Biochemist: The target is a bacterial phage tail protein, with this sequence: MSVINRATAHYAAQERLIISVPEWGDESGPLMVHVFPMTMAEVNLMQKIASKKASNIEQAANIIVVKAKDESGKRIFSINDRDKLMQEADYRVVSRIAEKIEEHFFGDLDTHKGNSDATPSDATS

The starting minibinder is: SEEFERLLRALERLIRRLAKLKFDNPYRRRLFRRLKRFRRRMRRRADRGLSPEEAERYLEALFRLFMFVIAVFFDPGMVQEFLRAVREN

Computed backbone of the complex, before any changes:
Amino acid sequence: MSVINRATAHYAAQERLIISVPEWGDESGPLMVHVFPMTMAEVNLMQKIASKKASNIEQAANIIVVKAKDESGKRIFSINDRDKLMQEADYRVVSRIAEKIEEHFFGDLDTHKGNSDATPSDATS
Amino acid sequence: SEEFERLLRALERLIRRLAKLKFDNPYRRRLFRRLKRFRRRMRRRADRGLSPEEAERYLEALFRLFMFVIAVFFDPGMVQEFLRAVREN
């Protein structure tokens, strides 16, 4: 096995977040979204698609198209799916997925970080 | 631990850099507020003293956060600050 294959295997074996999305599932079950650690390519991609005046839902869609992976680590959505997520998907589902991804990266230290008192953290403006 | 304190100080420097920016993007403003809250919580726990197990867990949380913050806020100087902080480990 080449060194590059060992490096990618090491990355793929790191702890991942798994999100169950029943609303987007099929007969086999809910869609299972895997979220891996950030890569440098993903940092660059996030910066390329970031809009100067993006709404909260637009940025939620950006996070999803970049970070939502299947079990093998392949992106579930293309960048071009962003517009459909914004226009043709249920806001509650899109927002829930993006919030779980954000919470994962902001590190829930076994604490009730910002979610225990119905704080309007989702109502950013 | 000294590693945790170095990275926490790097995060505090990053926040000072970000505080000088004007965010037209409401998403970035919300995340900046969350970042400031996260820093305060980490500092409070550091001041109480961390067990070795807690220190390792919080160090991992800091590494994970830095990469995401760089992706969201992107500033060329931020990448260099992060790499510098990691290399000192």

Structural biologist: Every structure and binding outcome here is a prediction, with no experimental measurement behind it.

Biochemist: In the first trial, does the binder edit Arg45Ser cost us any predicted binding?

Structural biologist: Yes, predicted binding drops. The edit replaces a long, positive side chain in helix 2 with a small polar one. Neither design docks reliably, so contacts cannot explain the drop, and the starting design remains the parent.

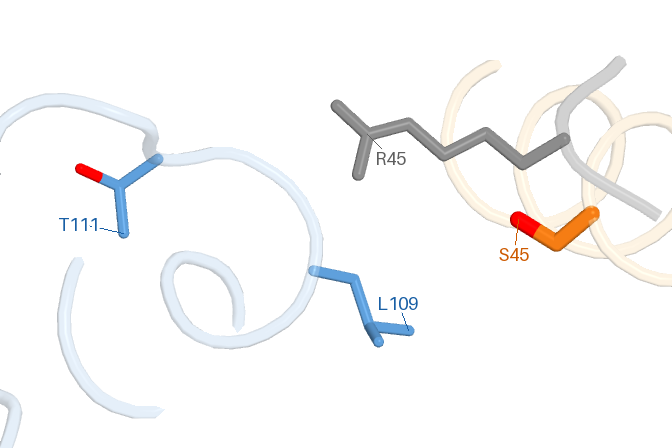
Arg45Ser near target Leu109 and Thr111, with the old side chain in gray, the new one in orange and target residues in blue. The close-ups each come from a single predicted structure, whose polar contacts are dashed; the description keeps to bonds found in a majority of the models.

Biochemist: Is the Tyr27Leu/Arg45Gln variant expected to bind worse?

Structural biologist: Yes, worse in the prediction. Helix 2 loses an aromatic ring and a charge, still without a trustworthy pose. Both variants lacking Arg45 fare worse, hinting that it is useful, though Leu27 could contribute here.

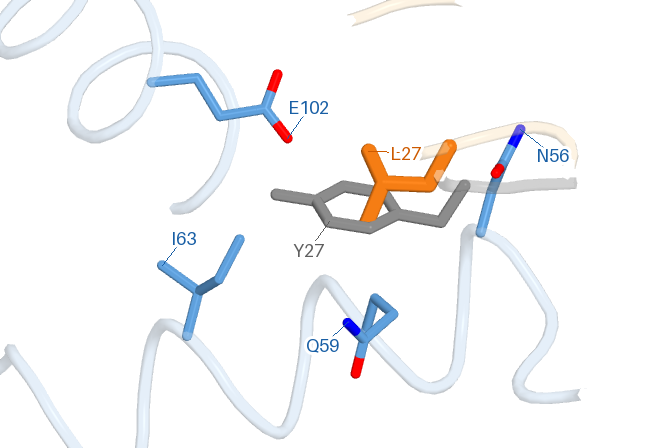
Tyr27Leu with target Asn56, Gln59, Ile63 and Glu102.

Biochemist: Does Leu65Glu/Ile70Thr make the modelled binder stick better?

Structural biologist: No, it makes predicted binding worse. Two hydrophobic side chains in helix 3 become charged or polar. That might weaken packing, but the placement on the target is too uncertain to tell.

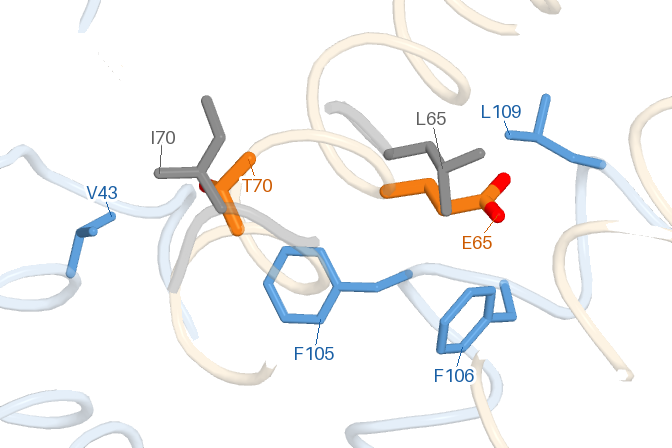
Leu65Glu/Ile70Thr with target Val43, Phe105, Phe106 and Leu109.

Biochemist: Do we pay for Arg34Ser/Arg41Met in computed binding?

Structural biologist: Yes, it falls. Helix 2 gives up two positive charges, and with no dependable pose I cannot trace the loss to either.

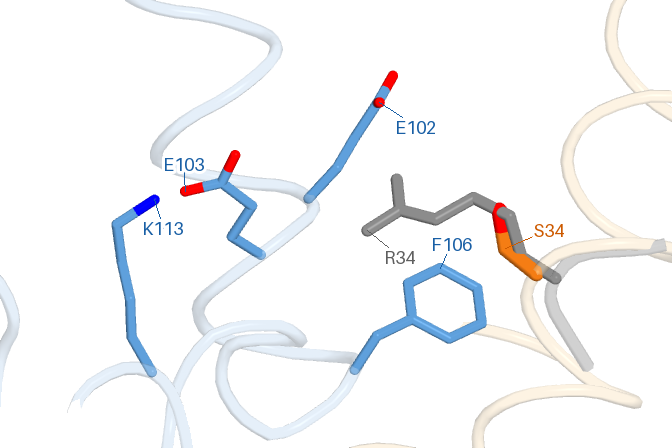
Arg34Ser with target Glu102, Glu103, Phe106 and Lys113.

Biochemist: Is Lys22Arg/Phe74Leu predicted to bind worse?

Structural biologist: No, it is predicted to bind about equally. Both loop edits keep their general character, one positive and one hydrophobic. The docking remains unsettled, and the parent stays.

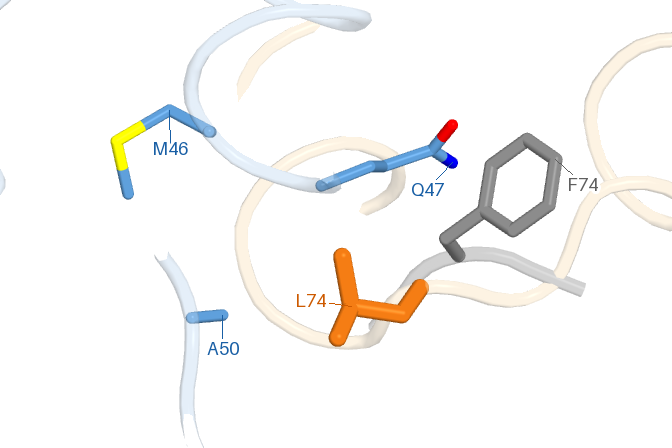
Phe74Leu with target Met46, Gln47 and Ala50.

Biochemist: Does Arg64Glu/Val72Ala improve the expected binding?

Structural biologist: No, expected binding worsens. Helix 3 takes a charge reversal and loses some hydrophobic bulk, but there are no reliable contacts to show which matters.

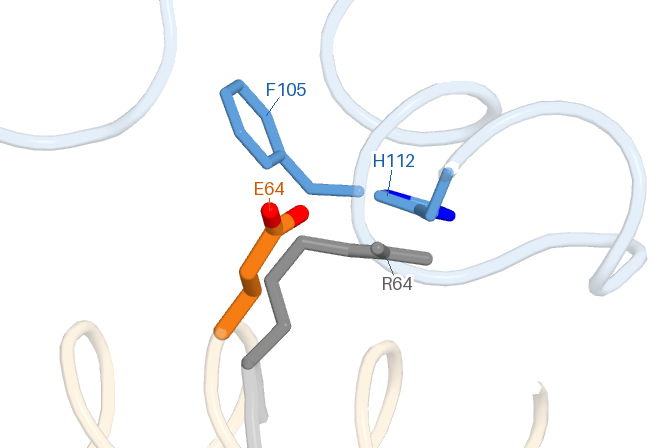
Arg64Glu with target Phe105 and His112, the old binder laid onto the new pose.

Biochemist: Does Arg33Gln/Phe68His cost anything in the prediction?

Structural biologist: Yes, predicted binding declines. Helix 2 loses a charge, and helix 3 gets a smaller, more polar ring. Without a credible pose, the cause stays open.

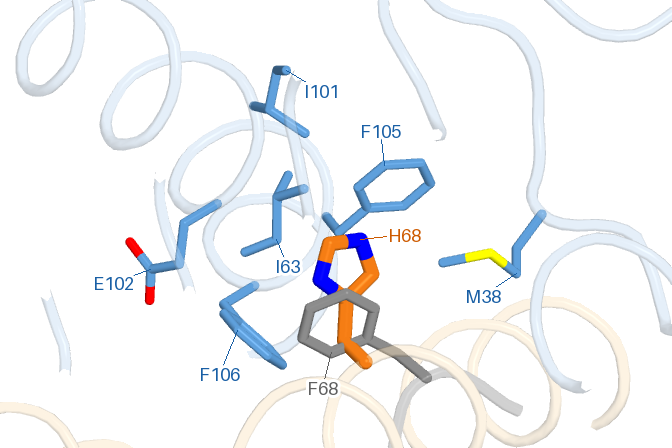
Phe68His with target Met38, Ile63, Ile101, Glu102, Phe105 and Phe106.

Biochemist: Will Phe38Tyr/Ile70Val bind worse in the model?

Structural biologist: No, it is predicted to bind better, and a confident pose appears where there was none. Tyr38 in helix 2 rests against target Phe106, Gly107 and Leu109, and hydrogen bonds to the Gly107 backbone. Val70 in helix 3 only grazes target Val43 and Gln47. Tyrosine plausibly suits a spot offering both hydrophobic side chains and exposed backbone, although the smaller valine could also help. This pair makes the new parent.

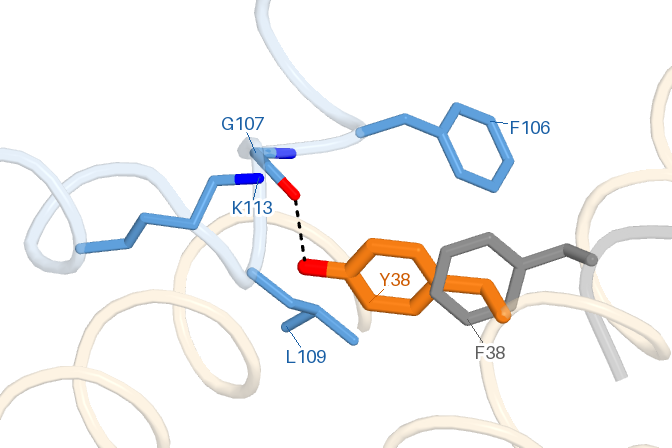
Phe38Tyr with target Phe106, Gly107, Leu109 and Lys113.

Biochemist: Does Arg64Gln tighten predicted binding?

Structural biologist: Yes, predicted binding improves. In helix 3, Arg64 lies against target His104 and Phe105 and hydrogen bonds to the His104 backbone. Gln64 instead meets target Pro37, Met38 and Phe105, bonding to the Met38 backbone. A shorter, neutral amide seems to fit this largely nonpolar spot better. Binder Phe68 also gains contact with target Phe106, while binder Pro26 leaves target Asn56 and Tyr38 loses its contacts with target Gly107. We carry Gln64 forward.

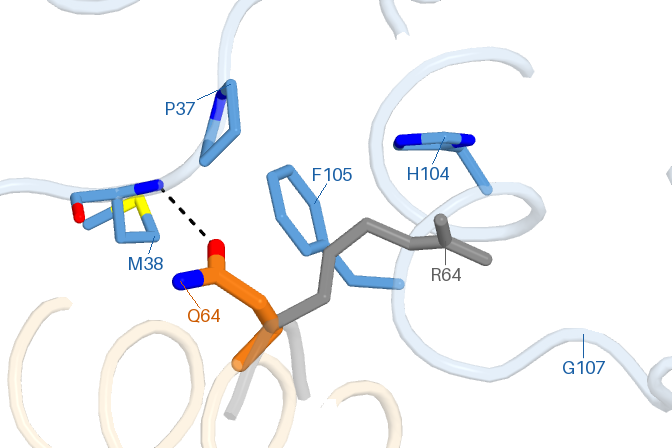
Arg64Gln with target Pro37, Met38, His104 and Phe105.

Biochemist: Does Asn25Thr/Arg28Tyr cost us modelled binding?

Structural biologist: No, the model shows a gain. In the binder loop, Asn25 hydrogen bonds to the backbone of target Ala54, whereas Thr25 leans on target Lys53. In helix 2, Tyr28 keeps the arginine's bond to the target Ser51 backbone but drops its contact with Lys52. Removing a positive charge beside two target lysines may help, though the edits are not separated. Elsewhere, binder Met42 and Arg45 reach target Leu109 and Asp110, respectively, and the binder's Val72 backbone bonds to target Gln59. Both edits join the parent.

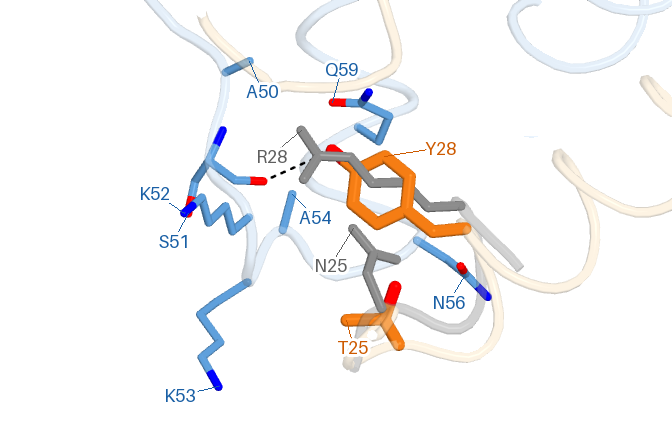
Asn25Thr/Arg28Tyr with target Ser51, Lys52, Lys53 and Ala54.

Biochemist: Should we expect Val72Leu to bind worse?

Structural biologist: No, the prediction is about level. The backbone bond from this helix 3 position to target Gln59 gives way to leucine packing against target Met46 and Ile63. Binder Tyr28 picks up a bond to Gln59, and binder Phe68 touches target Ile101. The gains and the loss may cancel, and the parent keeps valine.

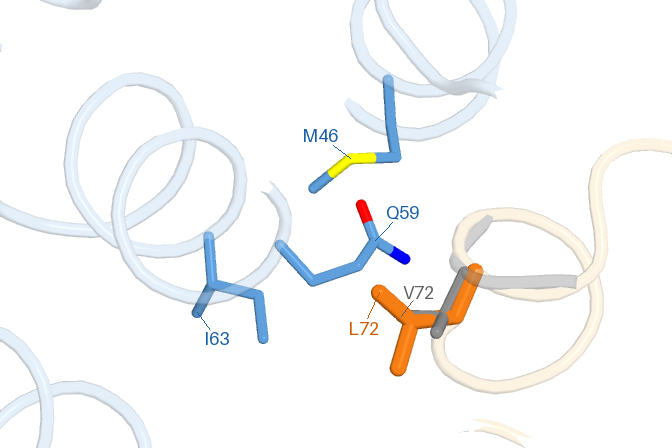
Val72Leu with target Met46, Gln59 and Ile63.

Biochemist: Is Phe68Tyr/Phe74Gln predicted to stick better?

Structural biologist: Yes, predicted binding improves, and this becomes the parent. Tyr68 in helix 3 has the same target neighbours as the phenylalanine: Met38, Glu102, Phe105 and Phe106. In the loop, Phe74 contacts target Ala50 and Lys52, while Gln74 contacts Ala50 and Ser51. Binder Tyr28 gains a hydrogen bond to target Gln59, and binder Leu31 and Arg34 settle against target Glu102 and Glu103, respectively, as binder Tyr27 lets go of Glu102. Both edits add polarity near polar target groups, which may help, but this trial cannot divide the credit.

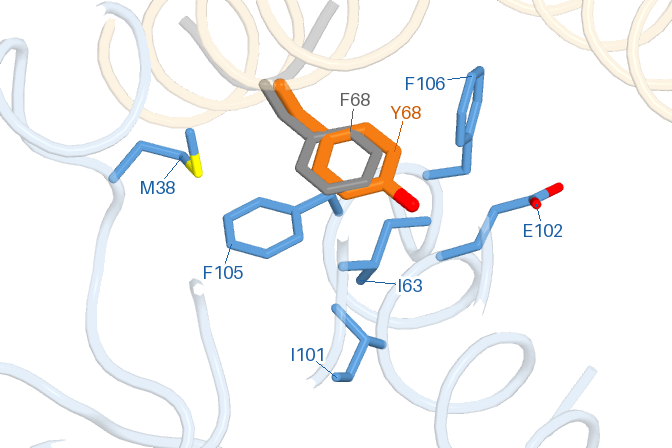
Phe68Tyr with target Met38, Glu102, Phe105 and Phe106.

Biochemist: Is there a predicted cost to Tyr28Arg/Arg57Glu?

Structural biologist: Yes, a large predicted loss. Tyr28's hydrogen bond to target Gln59 disappears, and the arginine lies against target Lys52, bringing like charges together. In helix 3, Arg57 only brushes target Lys113 and Gly114, and Glu57 makes no lasting contact. Binder Tyr27 regains its bond to target Glu102, evidently without making up the difference. I suspect position 28, though the charge reversal at 57 may matter too.

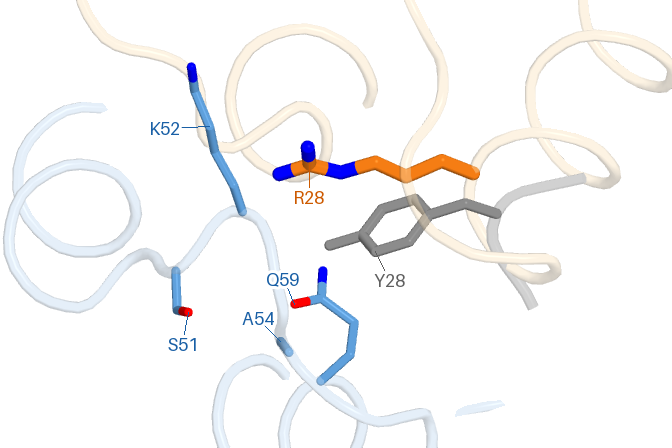
Tyr28Arg with target Ser51, Lys52, Ala54 and Gln59.

Biochemist: Does Arg34Lys/Arg57Tyr bind worse computationally?

Structural biologist: No, it is computed to bind better. Arg34 in helix 2 forms salt bridges with target Glu99 and Glu102 and contacts Glu103 and Phe106. Lys34 keeps just the Glu102 bridge and the Phe106 contact. Tyr57 replaces arginine's glancing touch with packing against target His112. Since position 34 loses contacts, the new ring is a tempting explanation, but it is never tested alone. The parent takes both edits.

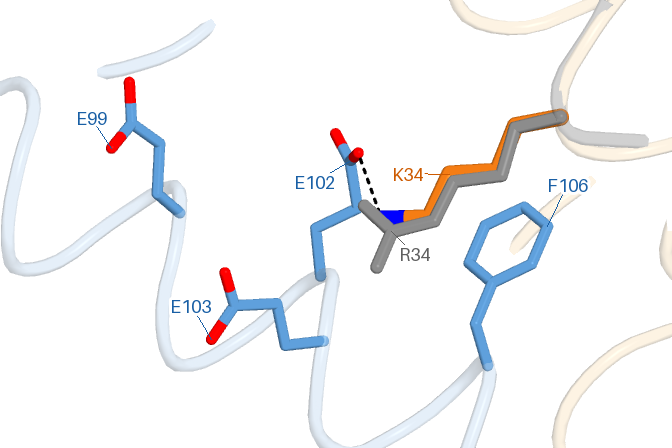
Arg34Lys with target Glu99, Glu102, Glu103 and Phe106.

Biochemist: Does Tyr27Phe/Met67Ala strengthen modelled binding?

Structural biologist: No, modelled binding weakens. Phe27 keeps the tyrosine's contact with target Gln59 and adds Asn56. In helix 3, Met67 spans target Met38, Thr39, Met40 and Val43, whereas alanine reaches only Met38. The binder's Val72 backbone also loses its bond to target Gln59. Leaving that hydrophobic patch uncovered is the likelier cause, though the missing hydroxyl at 27 could contribute.

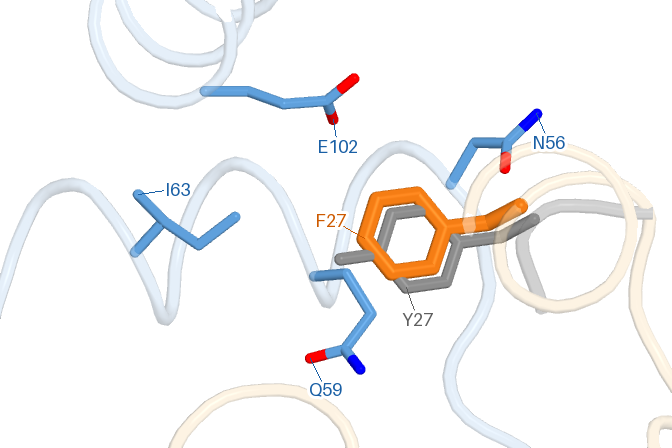
Tyr27Phe with target Asn56, Gln59, Ile63 and Glu102.

Biochemist: Do we give up any expected binding with Tyr28Lys/Arg45Lys?

Structural biologist: Yes, expected binding falls. Tyr28 rests on target Lys52 and bonds to Gln59, while Lys28 scarcely reaches Lys52 and lacks the bond. Lys45 preserves both of arginine's interactions with target Leu109, the packing and the backbone hydrogen bond. Binder Tyr57 also slips off target His112. Again a positive residue at 28 accompanies a loss, suggesting that a neutral ring better suits this lysine-bearing target loop.

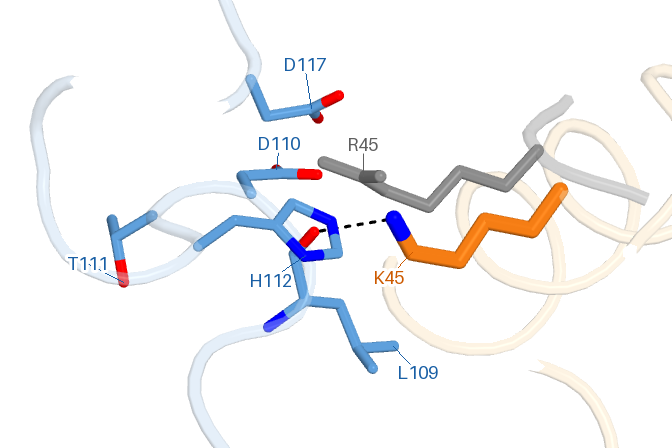
Arg45Lys with target Leu109, Asp110, Thr111 and His112.

Biochemist: Is Met78Gln/Val79Ser going to bind worse in the prediction?

Structural biologist: Yes, it is predicted to be worse. Both edits lie in helix 4, where neither residue at 78 holds a steady target contact. Val79 packs against target Gln47, and serine hydrogen bonds to it instead, while binder Tyr28 loses its bond to target Gln59. A new hydrogen bond may not repay lost packing, since water competes for the same groups. Position 78 could also act through the binder's fold.

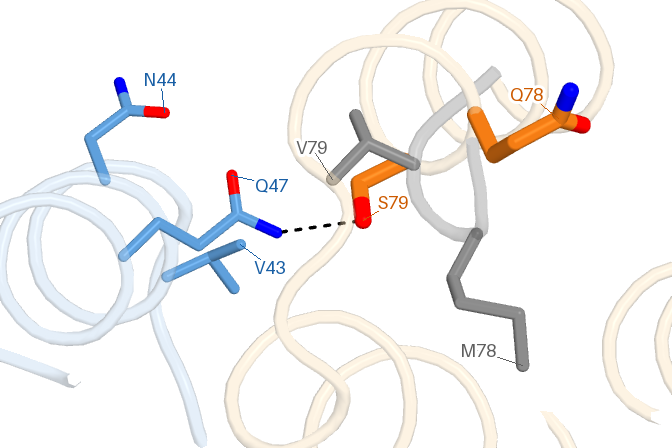
Met78Gln/Val79Ser with target Val43, Asn44 and Gln47.

Biochemist: Does Tyr68Phe give a better predicted grip?

Structural biologist: No, predicted binding is far worse. Either ring contacts target Met38, Glu102, Phe105 and Phe106. Binder Leu31 loses its contact with target Glu102, and binder Tyr27 bonds to that glutamate instead. This single edit shows that the hydroxyl matters in this parent, although no hydrogen bond from it to the target appears. It may favor a better arrangement around Glu102, but the contacts do not explain so large a loss.

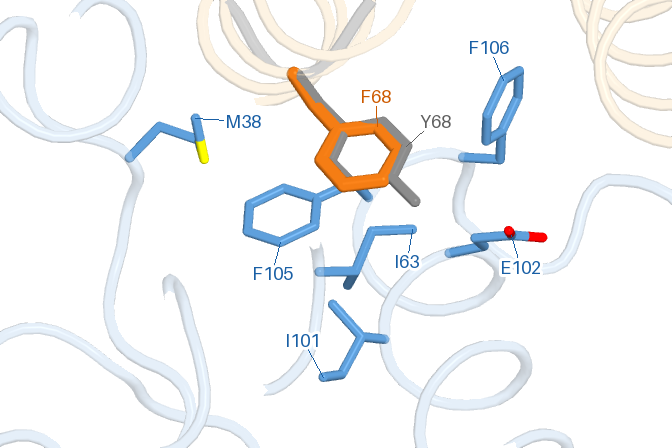
Tyr68Phe with target Met38, Glu102, Phe105 and Phe106.

Biochemist: Does Tyr68Lys cost us computed binding?

Structural biologist: Yes, the computed loss is large. Where tyrosine sits among target Met38, Glu102, Phe105 and Phe106, the lysine variant cannot be placed reliably at all. Lysine might in principle pair with Glu102, but a flexible, charged chain is probably a poor substitute for a ring among these hydrophobic residues. The parent keeps Tyr68.

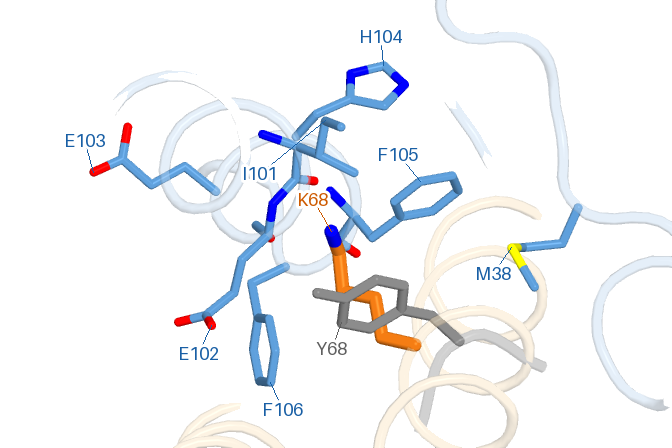
Tyr68Lys with target Met38, Glu102, Phe105 and Phe106, the variant laid onto the earlier design's pose.

Biochemist: Which design comes out best overall?

Structural biologist: The one carrying Asn25Thr/Arg28Tyr/Arg34Lys/Phe38Tyr/Arg57Tyr/Arg64Gln/Phe68Tyr/Ile70Val/Phe74Gln. It has a confidently modelled interface and is predicted to bind far better than the start. Its sequence is: SEEFERLLRALERLIRRLAKLKFDTPYYRRLFRKLKRYRRRMRRRADRGLSPEEAEYYLEALFQLFMYVVAVFQDPGMVQEFLRAVREN

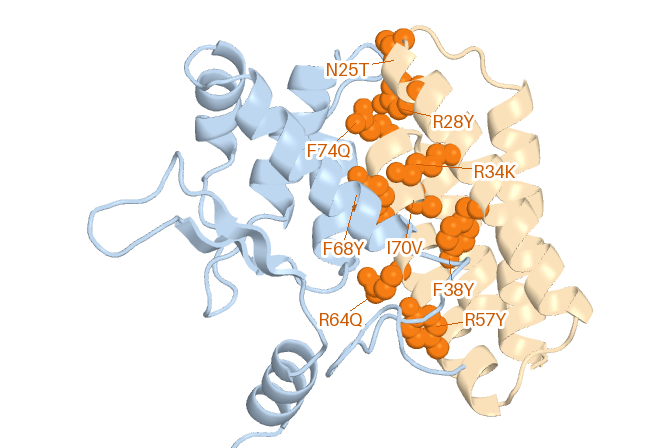
The whole final complex, with the target pale blue, the binder pale orange and side chains that differ from the start as orange spheres.

Biochemist: What does this target want from a binder?

Structural biologist: The predictions favor hydrophobic cover from helices 2 and 3. Binder Leu31, Leu35, Tyr38, Leu65 and Tyr68 gather around target Phe106, and binder Tyr38, Met42 and Tyr58 cover target Leu109. Binder Met67, Ala71 and Phe82 together cover the target's Met40, Val43 and Met46. The clearest preferences, from single edits, are tyrosine at 68 and glutamine over arginine at 64, where the amide bonds to the target Met38 backbone.

Around that core, the modelled interface pairs opposite charges: binder Arg30 and Lys34 with target Glu102, Arg41 with target Asp110, and Asp24 with target Lys53. Binder Arg45 bonds to the target Leu109 backbone, Tyr57 rests on target His112, and the neutral, polar Tyr28 and Gln74 bond to target Gln59.

The predictions argue most strongly against phenylalanine or lysine at binder position 68. More tentatively, because those edits come in pairs, they favor avoiding a positive charge at 28, a shortened side chain at 67, and polar replacements at 65 and 79.